Sequence edits to a minibinder against metazoan peptidyl-tRNA hydrolase

The starting design was a helical minibinder of 94 residues that lay with its third and fourth helices against the target, a metazoan peptidyl-tRNA hydrolase.

Target sequence: MIFVVNMDLKMGVGKVAAQVGHATLGTYEKALEYPDGEEAVLLWEHYGARKIVVKGKDTEQLVELQKKARSIGLWTCLIQDAGHTQVKPGSRTVLGVFGEVSEVDQVTSGLKLL

Starting design: GREEVRRLAERLAEENREALLSSREARRRFIEEIIVRAAAEEVSGEDARGIISNIAVELFSDAERRQEFYEMFRRLLLEFVAREEAEEEAAARR

Structure prediction before any mutation:
């Protein structure tokens, strides 16, 4: 499971950690909506539920990456923090992406580790 | 939209059950039709995957056959999206 963090928001470490937590649950739940997603989640959990966190540029990039991921059949969750914190309303904080490694790499290739 | 594609997929699967169980070519043609119809109805690849996944559970009792069907879907979807991107890029250069 890969997480793209919106670096433009200048979120502190604790905020990033919480937002990745939300993205984990949201992406996990999206995958569980369908039988092949349920099978994929069981395998992912069995092998240690690996999570990779990468840097994204801004809200626009996260939206574009989600559209690409969805177009090739990947499960996603795009987290929005609607003014409960110091983040501007309508901002997208973290994108979660789940699926086959080679397919996820097509979406997130070139993004650096956080 | 999605409901229309789902109903079409279920009808085609019911009408072609024997062919889908016995013919790889029938499975390929079925999956391709659903992908094309999903695109025409502006249904995402993710939602089309969900429709295909639910049909696979009803068609195939064993996990190996379901996994083969899912892999065929993913391959054909990637091929479709690549063709769509090539067409969009060509149009943008005009």
């Amino acid at each position: 499971m890969i997480f793209v963090v919106n670096m433009d928001l200048k979120m502190g470490v604790g905020k990033v950690a919480a937002q990745v937590g939300h993205a984990t649950l949201g992406t996990y739940e999206k995958a569980l909506e369908y039988p092949d997603g349920e099978e994929a989640v069981l395998l992912w959990e069995h092998y240690g539920a690996r999570k990779i966190v990468v840097k994204g540029k801004d809200t626009e990039q996260l939206v574009e990456l989600q559209k690409k991921a969805r177009s090739i059949g990947l499960w996603t969750c795009l987290i929005q923090d609607a003014g409960h914190t110091q983040v501007k309303p309508g901002s997208r904080t973290v994108l979660g992406v789940f699926g086959e490694v080679s397919e996820v790499d097509q979406v997130t290739s070139g993004l650096k580790l956080l | 939209g999605r409901e229309e594609v789902r109903r079409l997929a279920e009808r085609l699967a019911e009408e072609n059950r024997e062919a889908l169980l016995s013919s790889r070519e029938a499975r390929r043609r079925f999956i391709e039709e659903i992908i094309v119809r999903a695109a025409a109805e502006e249904v995402s690849g993710e939602d089309a995957r969900g429709i295909i996944s639910n049909i696979a559970v009803e068609l195939f009792s064993d996990a190996e056959r379901r996994q083969e069907f899912y892999e065929m879907f993913r391959r054909l979807l990637l091929e479709f999206v690549a063709r769509e991107e090539a067409e969009e890029e060509a149009a943008a250069r005009r």

Binder helix 3 and the loop leading into it met target Lys30, Pro35, Asp36, Arg70, Gly73 and Trp75. Helix 4 ran past target Asp36, Glu39, Lys68, Ile72, Glu100 and Glu103. All structures and outcomes were computed rather than measured, with the effect of each edit inferred from how a prediction model rated the interface. Each mutant was made from the running best, initially the starting design, and compared with it.

Mutant 1. The binder carried asparagine in place of Tyr70, a helix 4 residue that had packed against target Asp36. With this edit, it was predicted to bind the target far less readily. The model could not place the mutant with confidence. The short amide probably could not fill the space that the aromatic ring had occupied.

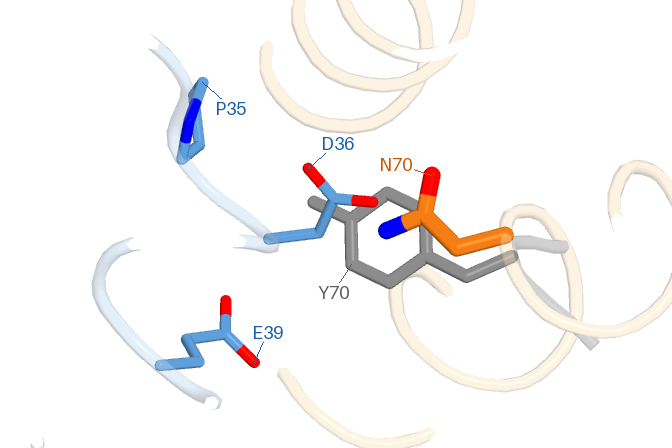
Asparagine in place of binder Tyr70, overlaid on the earlier pose near target Pro35, Asp36 and Glu39, with the old side chain gray, the new one orange and target residues blue. Here and below, any dashes link polar atoms that lie close in one sampled model; the text follows the consensus of the predictions, so the two can differ.

Mutant 2. Leucine was put in place of Glu46, in binder helix 3. The glutamate had packed against target Lys30, Arg70, Gly73 and Trp75, and held Arg70 through both a salt bridge and a backbone hydrogen bond. In predicted binding, the advantage went to the running best by a wide margin. No reliable pose emerged. In this sequence, losing an acidic partner for target Arg70 may have cost more than a hydrophobic side chain could repay.

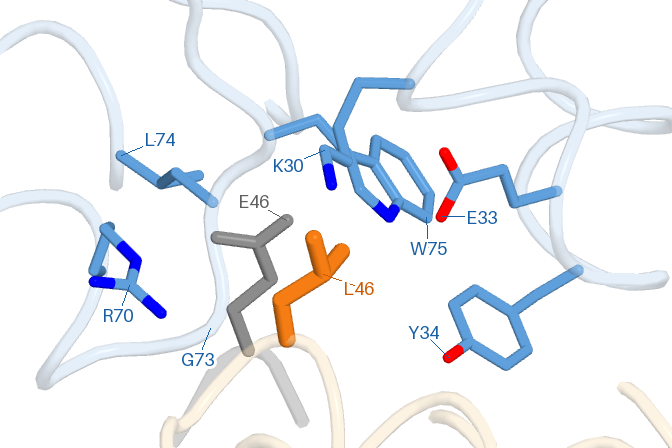
Leucine in place of binder Glu46, overlaid on the earlier pose near target Lys30, Tyr34, Arg70 and Trp75.

Mutant 3. The edit was histidine in place of Gln67, which had hydrogen-bonded from binder helix 4 to target Glu39. The modelled complex appeared about as stable as that of the running best, and the edit was not kept. Histidine made no lasting contact with the target. The lost bond was presumably minor, perhaps because binder Arg66 also engaged Glu39.

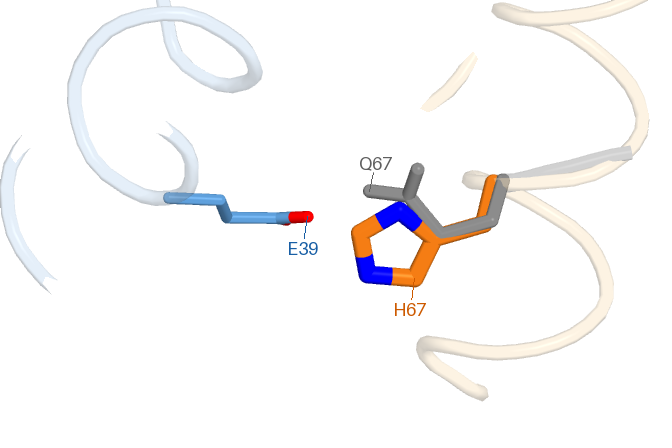
Histidine in place of binder Gln67, with target Glu39.

Mutant 4. Binding was evaluated for aspartate in place of Val81, a helix 4 residue that had rested on target Ile72. The edit badly hurt predicted binding, and the mutant's position on the target was uncertain. A carboxylate pressed against isoleucine would shed water without gaining a polar partner, which probably made it a poor substitute for valine.

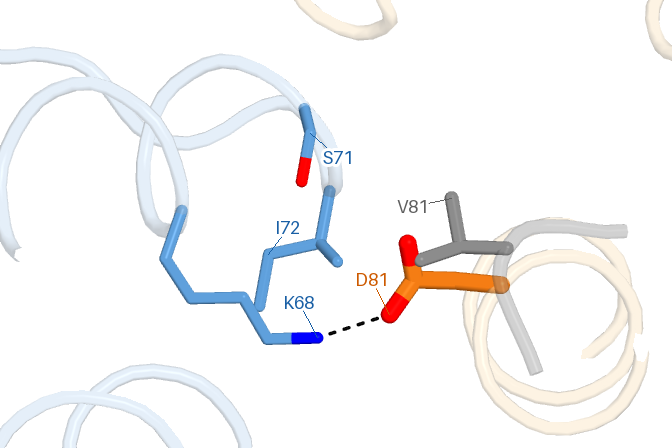
Aspartate in place of binder Val81, with target Lys68, Ser71 and Ile72.

Mutant 5. Leucine was tested in place of Gly45, at the start of binder helix 3, where the main chain had hydrogen-bonded to that of target Arg70. Predicted binding dropped steeply, and no dependable pose was found. Two backbones approaching this closely probably left no room for a bulky side chain.

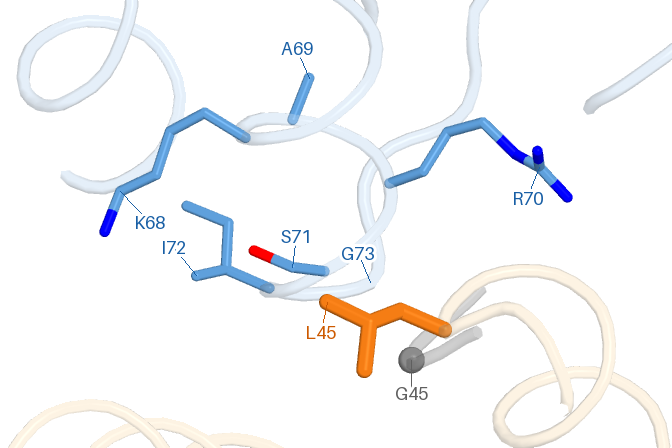
Leucine in place of binder Gly45, overlaid on the earlier pose near target Arg70, Ser71, Ile72 and Gly73.

Mutant 6. Arginine was introduced in place of Glu46, the binder residue that had paired with target Arg70 and lain against Lys30, Gly73 and Trp75. The expected affinity was severely compromised. The model settled on no clear arrangement. Reversing the charge would have set a cation close to target Lys30 and Arg70, so repulsion was a likely cause.

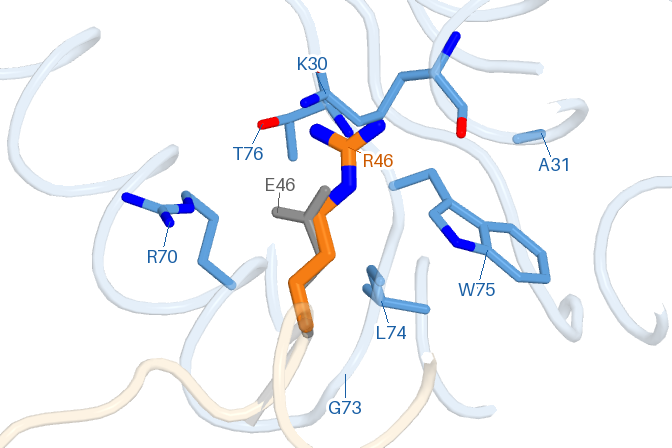
Arginine in place of binder Glu46, overlaid on the earlier pose near target Lys30, Arg70 and Trp75.

Mutant 7. The binder carried aspartate in place of Gly45, whose contact had been the backbone hydrogen bond to target Arg70. It was predicted to bind far less readily, again without a trustworthy pose. Since an acid fared as poorly as leucine despite the nearby arginine, the position appeared to need glycine's small size or backbone freedom.

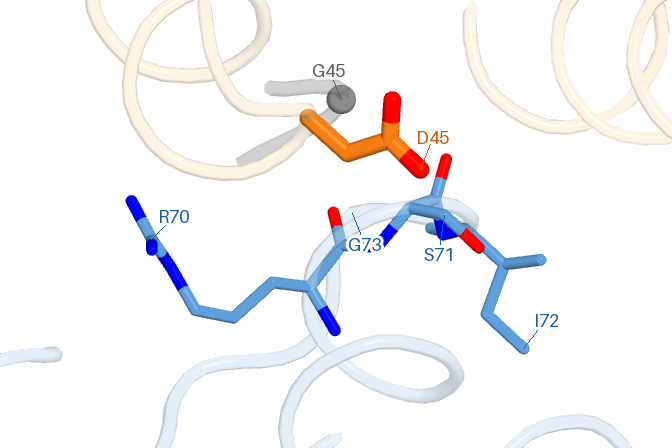
Aspartate in place of binder Gly45, overlaid on the earlier pose near target Arg70, Ser71 and Gly73.

Mutant 8. Aspartate was put in place of Ser44, in the binder loop before helix 3. The serine had touched target Arg70 and hydrogen-bonded to it. In predicted binding, the advantage went to the mutant, which became the running best. Asp44 kept the packing and formed a salt bridge with Arg70. A charged pair probably held the guanidinium group more firmly than a neutral hydroxyl had.

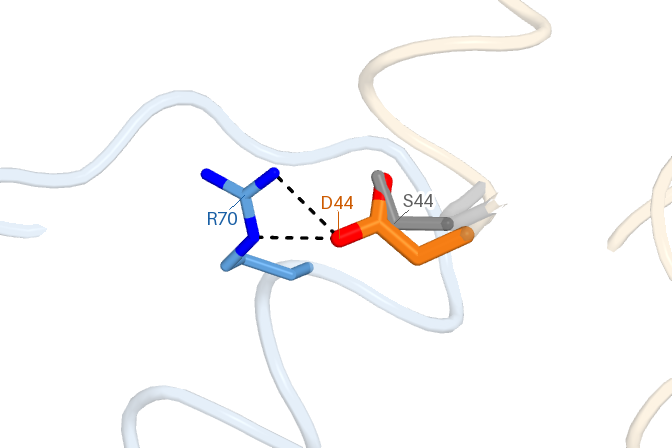
Aspartate in place of binder Ser44, with target Arg70.

Mutant 9. The edit was lysine in place of Arg49, in binder helix 3. The arginine had formed a salt bridge with target Asp36, hydrogen-bonded to the backbone of Gly73, and packed against Gly73 and Trp75. The modelled complex appeared less stable than that of the running best. Lysine retained all of these interactions and also packed on Asp36, so the contacts did not explain the loss. Arginine's flat group, with its several hydrogen-bond donors, may have bridged the site better.

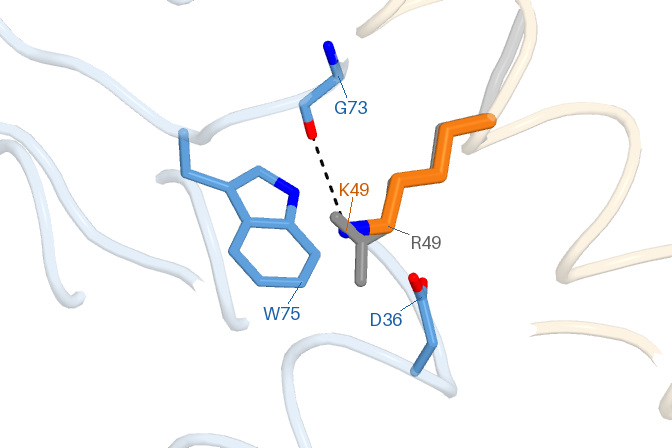
Lysine in place of binder Arg49, with target Asp36, Gly73 and Trp75.

Mutant 10. Binding was evaluated for tyrosine in place of Leu78, which had packed from binder helix 4 against target Ile72 and Glu103. The edit greatly hurt predicted binding. Tyrosine left both residues and instead touched and hydrogen-bonded to target Gln106. Elsewhere, binder Glu46 gained a hydrogen bond to target Tyr34, and binder Arg49 stopped packing on target Gly73. The ring was probably too large for leucine's niche, and the new polar contacts did not appear to compensate.

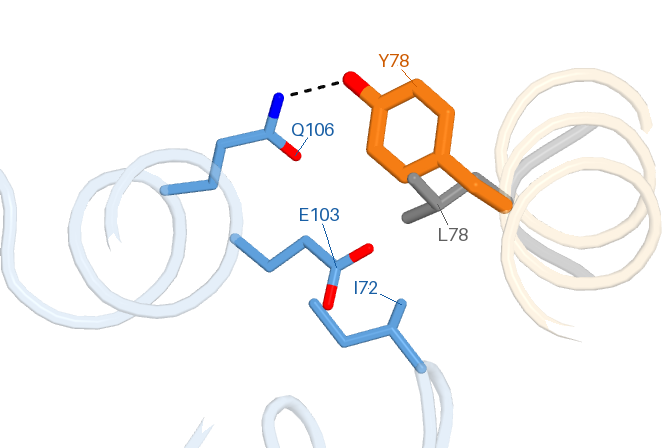
Tyrosine in place of binder Leu78, with target Ile72, Glu103 and Gln106.

Mutant 11. Phenylalanine was tested in place of binder Tyr70, whose side chain had lain against target Asp36. Predicted binding dropped, though less steeply than with asparagine. The ring still packed on Asp36, while binder Asp47 lost its salt bridge to target Arg70. The two edits at this position suggested that both ring and hydroxyl mattered, although no steady hydrogen bond from the hydroxyl to the target had been seen.

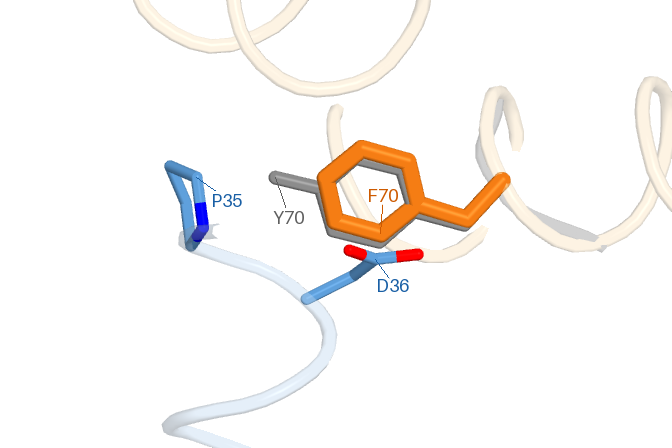
Phenylalanine in place of binder Tyr70, with target Pro35 and Asp36.

Mutant 12. Tyrosine was introduced in place of Arg49, the binder residue that had linked target Asp36 to the backbone of Gly73 alongside Trp75. The expected affinity was heavily compromised, and the mutant could not be positioned reliably. A rigid, neutral ring could not supply the salt bridge, which may explain why it fared worse than lysine.

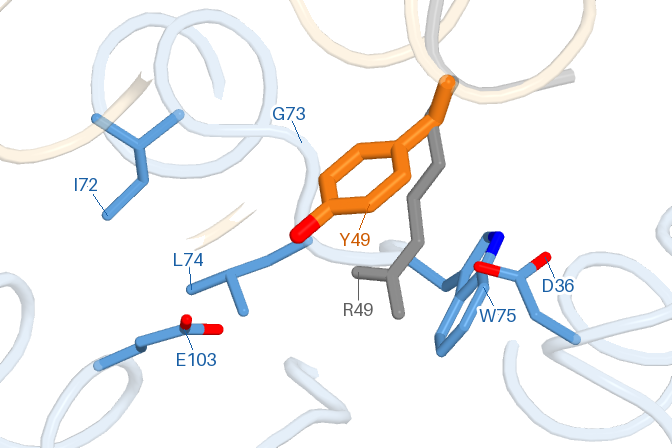
Tyrosine in place of binder Arg49, with target Asp36, Gly73 and Trp75.

Mutant 13. The binder carried alanine in place of Asp47, a helix 3 residue that had formed a salt bridge with target Arg70. It was predicted to bind about as before, and the edit was not kept. Alanine had no steady target contact, while binder Arg49 gained packing on target Asp36. With binder Asp44 and Glu46 both available to Arg70, another acid was probably redundant.

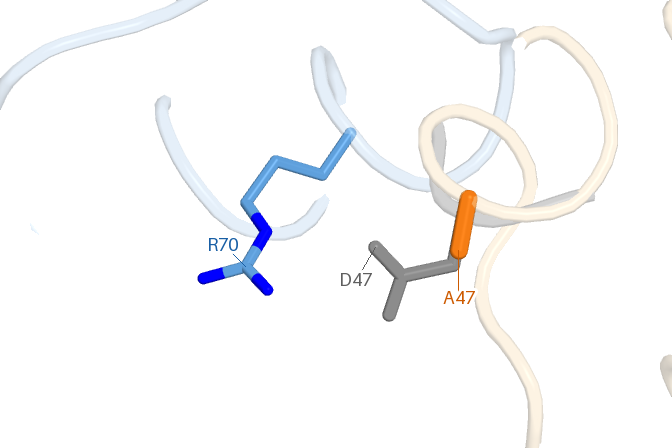
Alanine in place of binder Asp47, with target Arg70.

Mutant 14. Leucine was again put in place of Glu46, now in a binder containing Asp44. Here the glutamate had packed on target Lys30, Arg70 and Trp75, formed salt bridges with the first two, and made a backbone hydrogen bond to Arg70. In predicted binding, a large advantage went to the mutant, which became the running best. Leu46 packed against target Tyr34, Arg70, Gly73, Leu74 and Trp75, kept the backbone bond to Arg70, and hydrogen-bonded through its own backbone to Tyr34. Binder Arg49 shifted its packing from target Gly73 to Tyr34, and binder Ser53 gained contact with target Pro35 but lost its bond to the Asp36 backbone. Only Asp44 distinguished this sequence from mutant 2. It may have taken over the pairing with Arg70, freeing position 46 to fill a largely hydrophobic pocket.

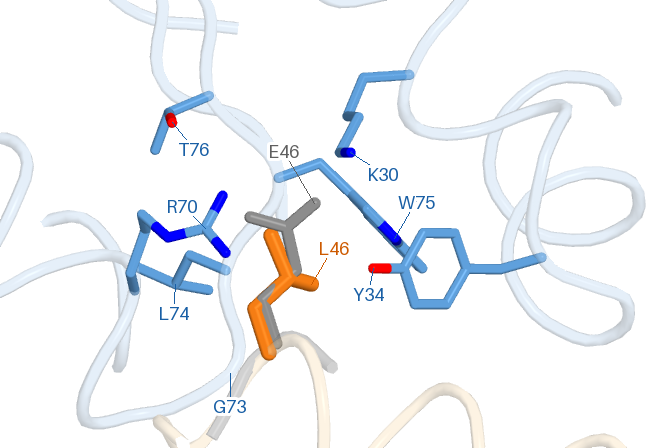
Leucine in place of binder Glu46, with target Lys30, Tyr34, Arg70, Gly73, Leu74 and Trp75.

Mutant 15. The edit was serine in place of Leu77, which had packed from binder helix 4 onto target Ile72. The modelled complex appeared much less stable than that of the running best. Serine only grazed Ile72. Binder Leu46 lost its hydrogen bond to target Tyr34 and binder Arg49 its packing there, although binder Ser53 regained its bond to the target Asp36 backbone. The small polar side chain probably left a gap in the hydrophobic cover over Ile72.

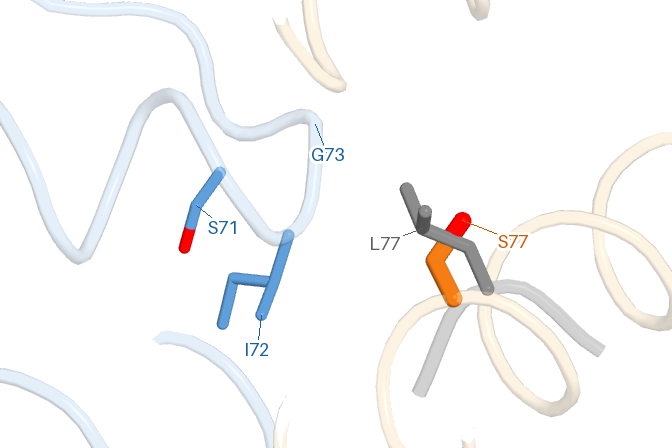
Serine in place of binder Leu77, with target Ser71, Ile72 and Gly73.

Mutant 16. Binding was evaluated for glutamate in place of Leu8, a residue of binder helix 1 that had made no steady contact with the target. The edit helped predicted binding, and the mutant became the running best. Glu8 also stayed clear of the target, so the contacts offered no explanation. An indirect effect on the binder's fold or net charge was possible.

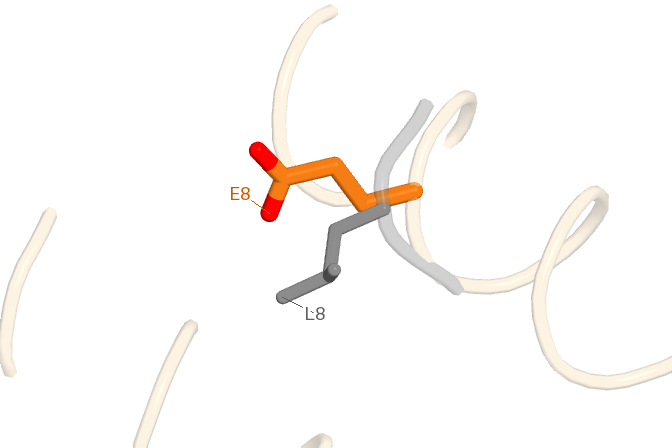
Glutamate in place of binder Leu8, with no target residue close enough to be drawn.

Mutant 17. Leucine was tested in place of Ala48, which lay in binder helix 3 and had no persistent target contact. Predicted binding dropped sharply, and the pose was left unresolved. No lost contact accounted for this. The larger side chain may have crowded the binder's own structure and displaced the neighbouring interface residues.

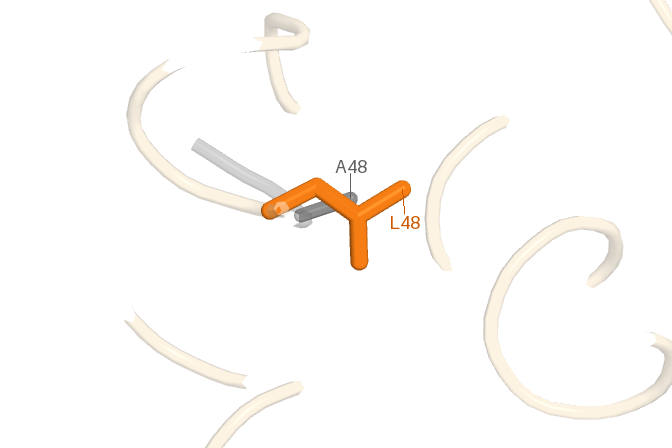
Leucine in place of binder Ala48, overlaid on the earlier pose, with no target residue close enough to be drawn.

Mutant 18. Arginine was introduced in place of Asn54, a helix 3 residue that had packed on target Pro35. The expected affinity was roughly conserved, and the edit was not kept. Arginine still touched Pro35 and added a hydrogen bond to the backbone of target Glu33. Binder Leu46 lost its bond to target Tyr34, and binder Ser53 exchanged a hydrogen bond to target Asp36 for packing. These gains and losses may have cancelled.

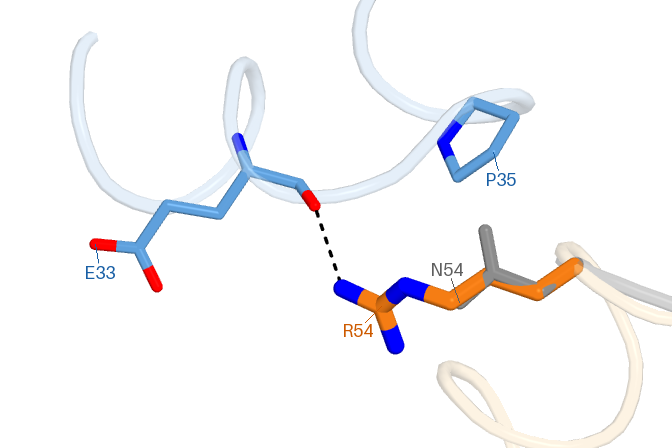
Arginine in place of binder Asn54, with target Glu33 and Pro35.

The best design overall was mutant 16, which combined Glu8, Asp44 and Leu46. Its interface was modelled with confidence, and it was predicted to bind far better than the starting design.

Final design: GREEVRREAERLAEENREALLSSREARRRFIEEIIVRAAAEEVDGLDARGIISNIAVELFSDAERRQEFYEMFRRLLLEFVAREEAEEEAAARR

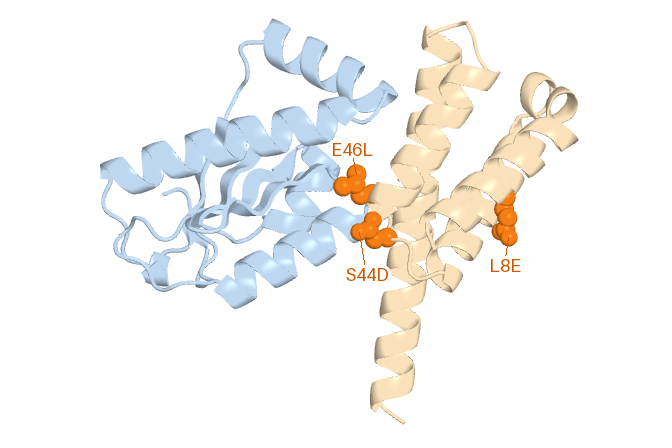
The whole final complex, with the target pale blue, the binder pale orange and the side chains that differ from the start shown as orange spheres.

The predictions favored a binder that gripped target Arg70 with an acid at position 44 and a backbone hydrogen bond from Gly45. With that acid present, they preferred leucine at binder position 46, against target Tyr34, Leu74 and Trp75. Without it, neither leucine nor arginine was tolerated there. Around target Asp36, they favored binder Arg49 and Tyr70 even over their close relatives, lysine and phenylalanine. Target Ile72 called for aliphatic cover from binder Leu77, Leu78 and Val81.

Binder positions 47, 54 and 67 each accepted the substitution tried, and glutamate was preferred to leucine at position 8 for reasons that remained unclear. The predictions disfavored adding a side chain at binder position 45, bulk at 48, and polar, charged or oversized residues against target Ile72.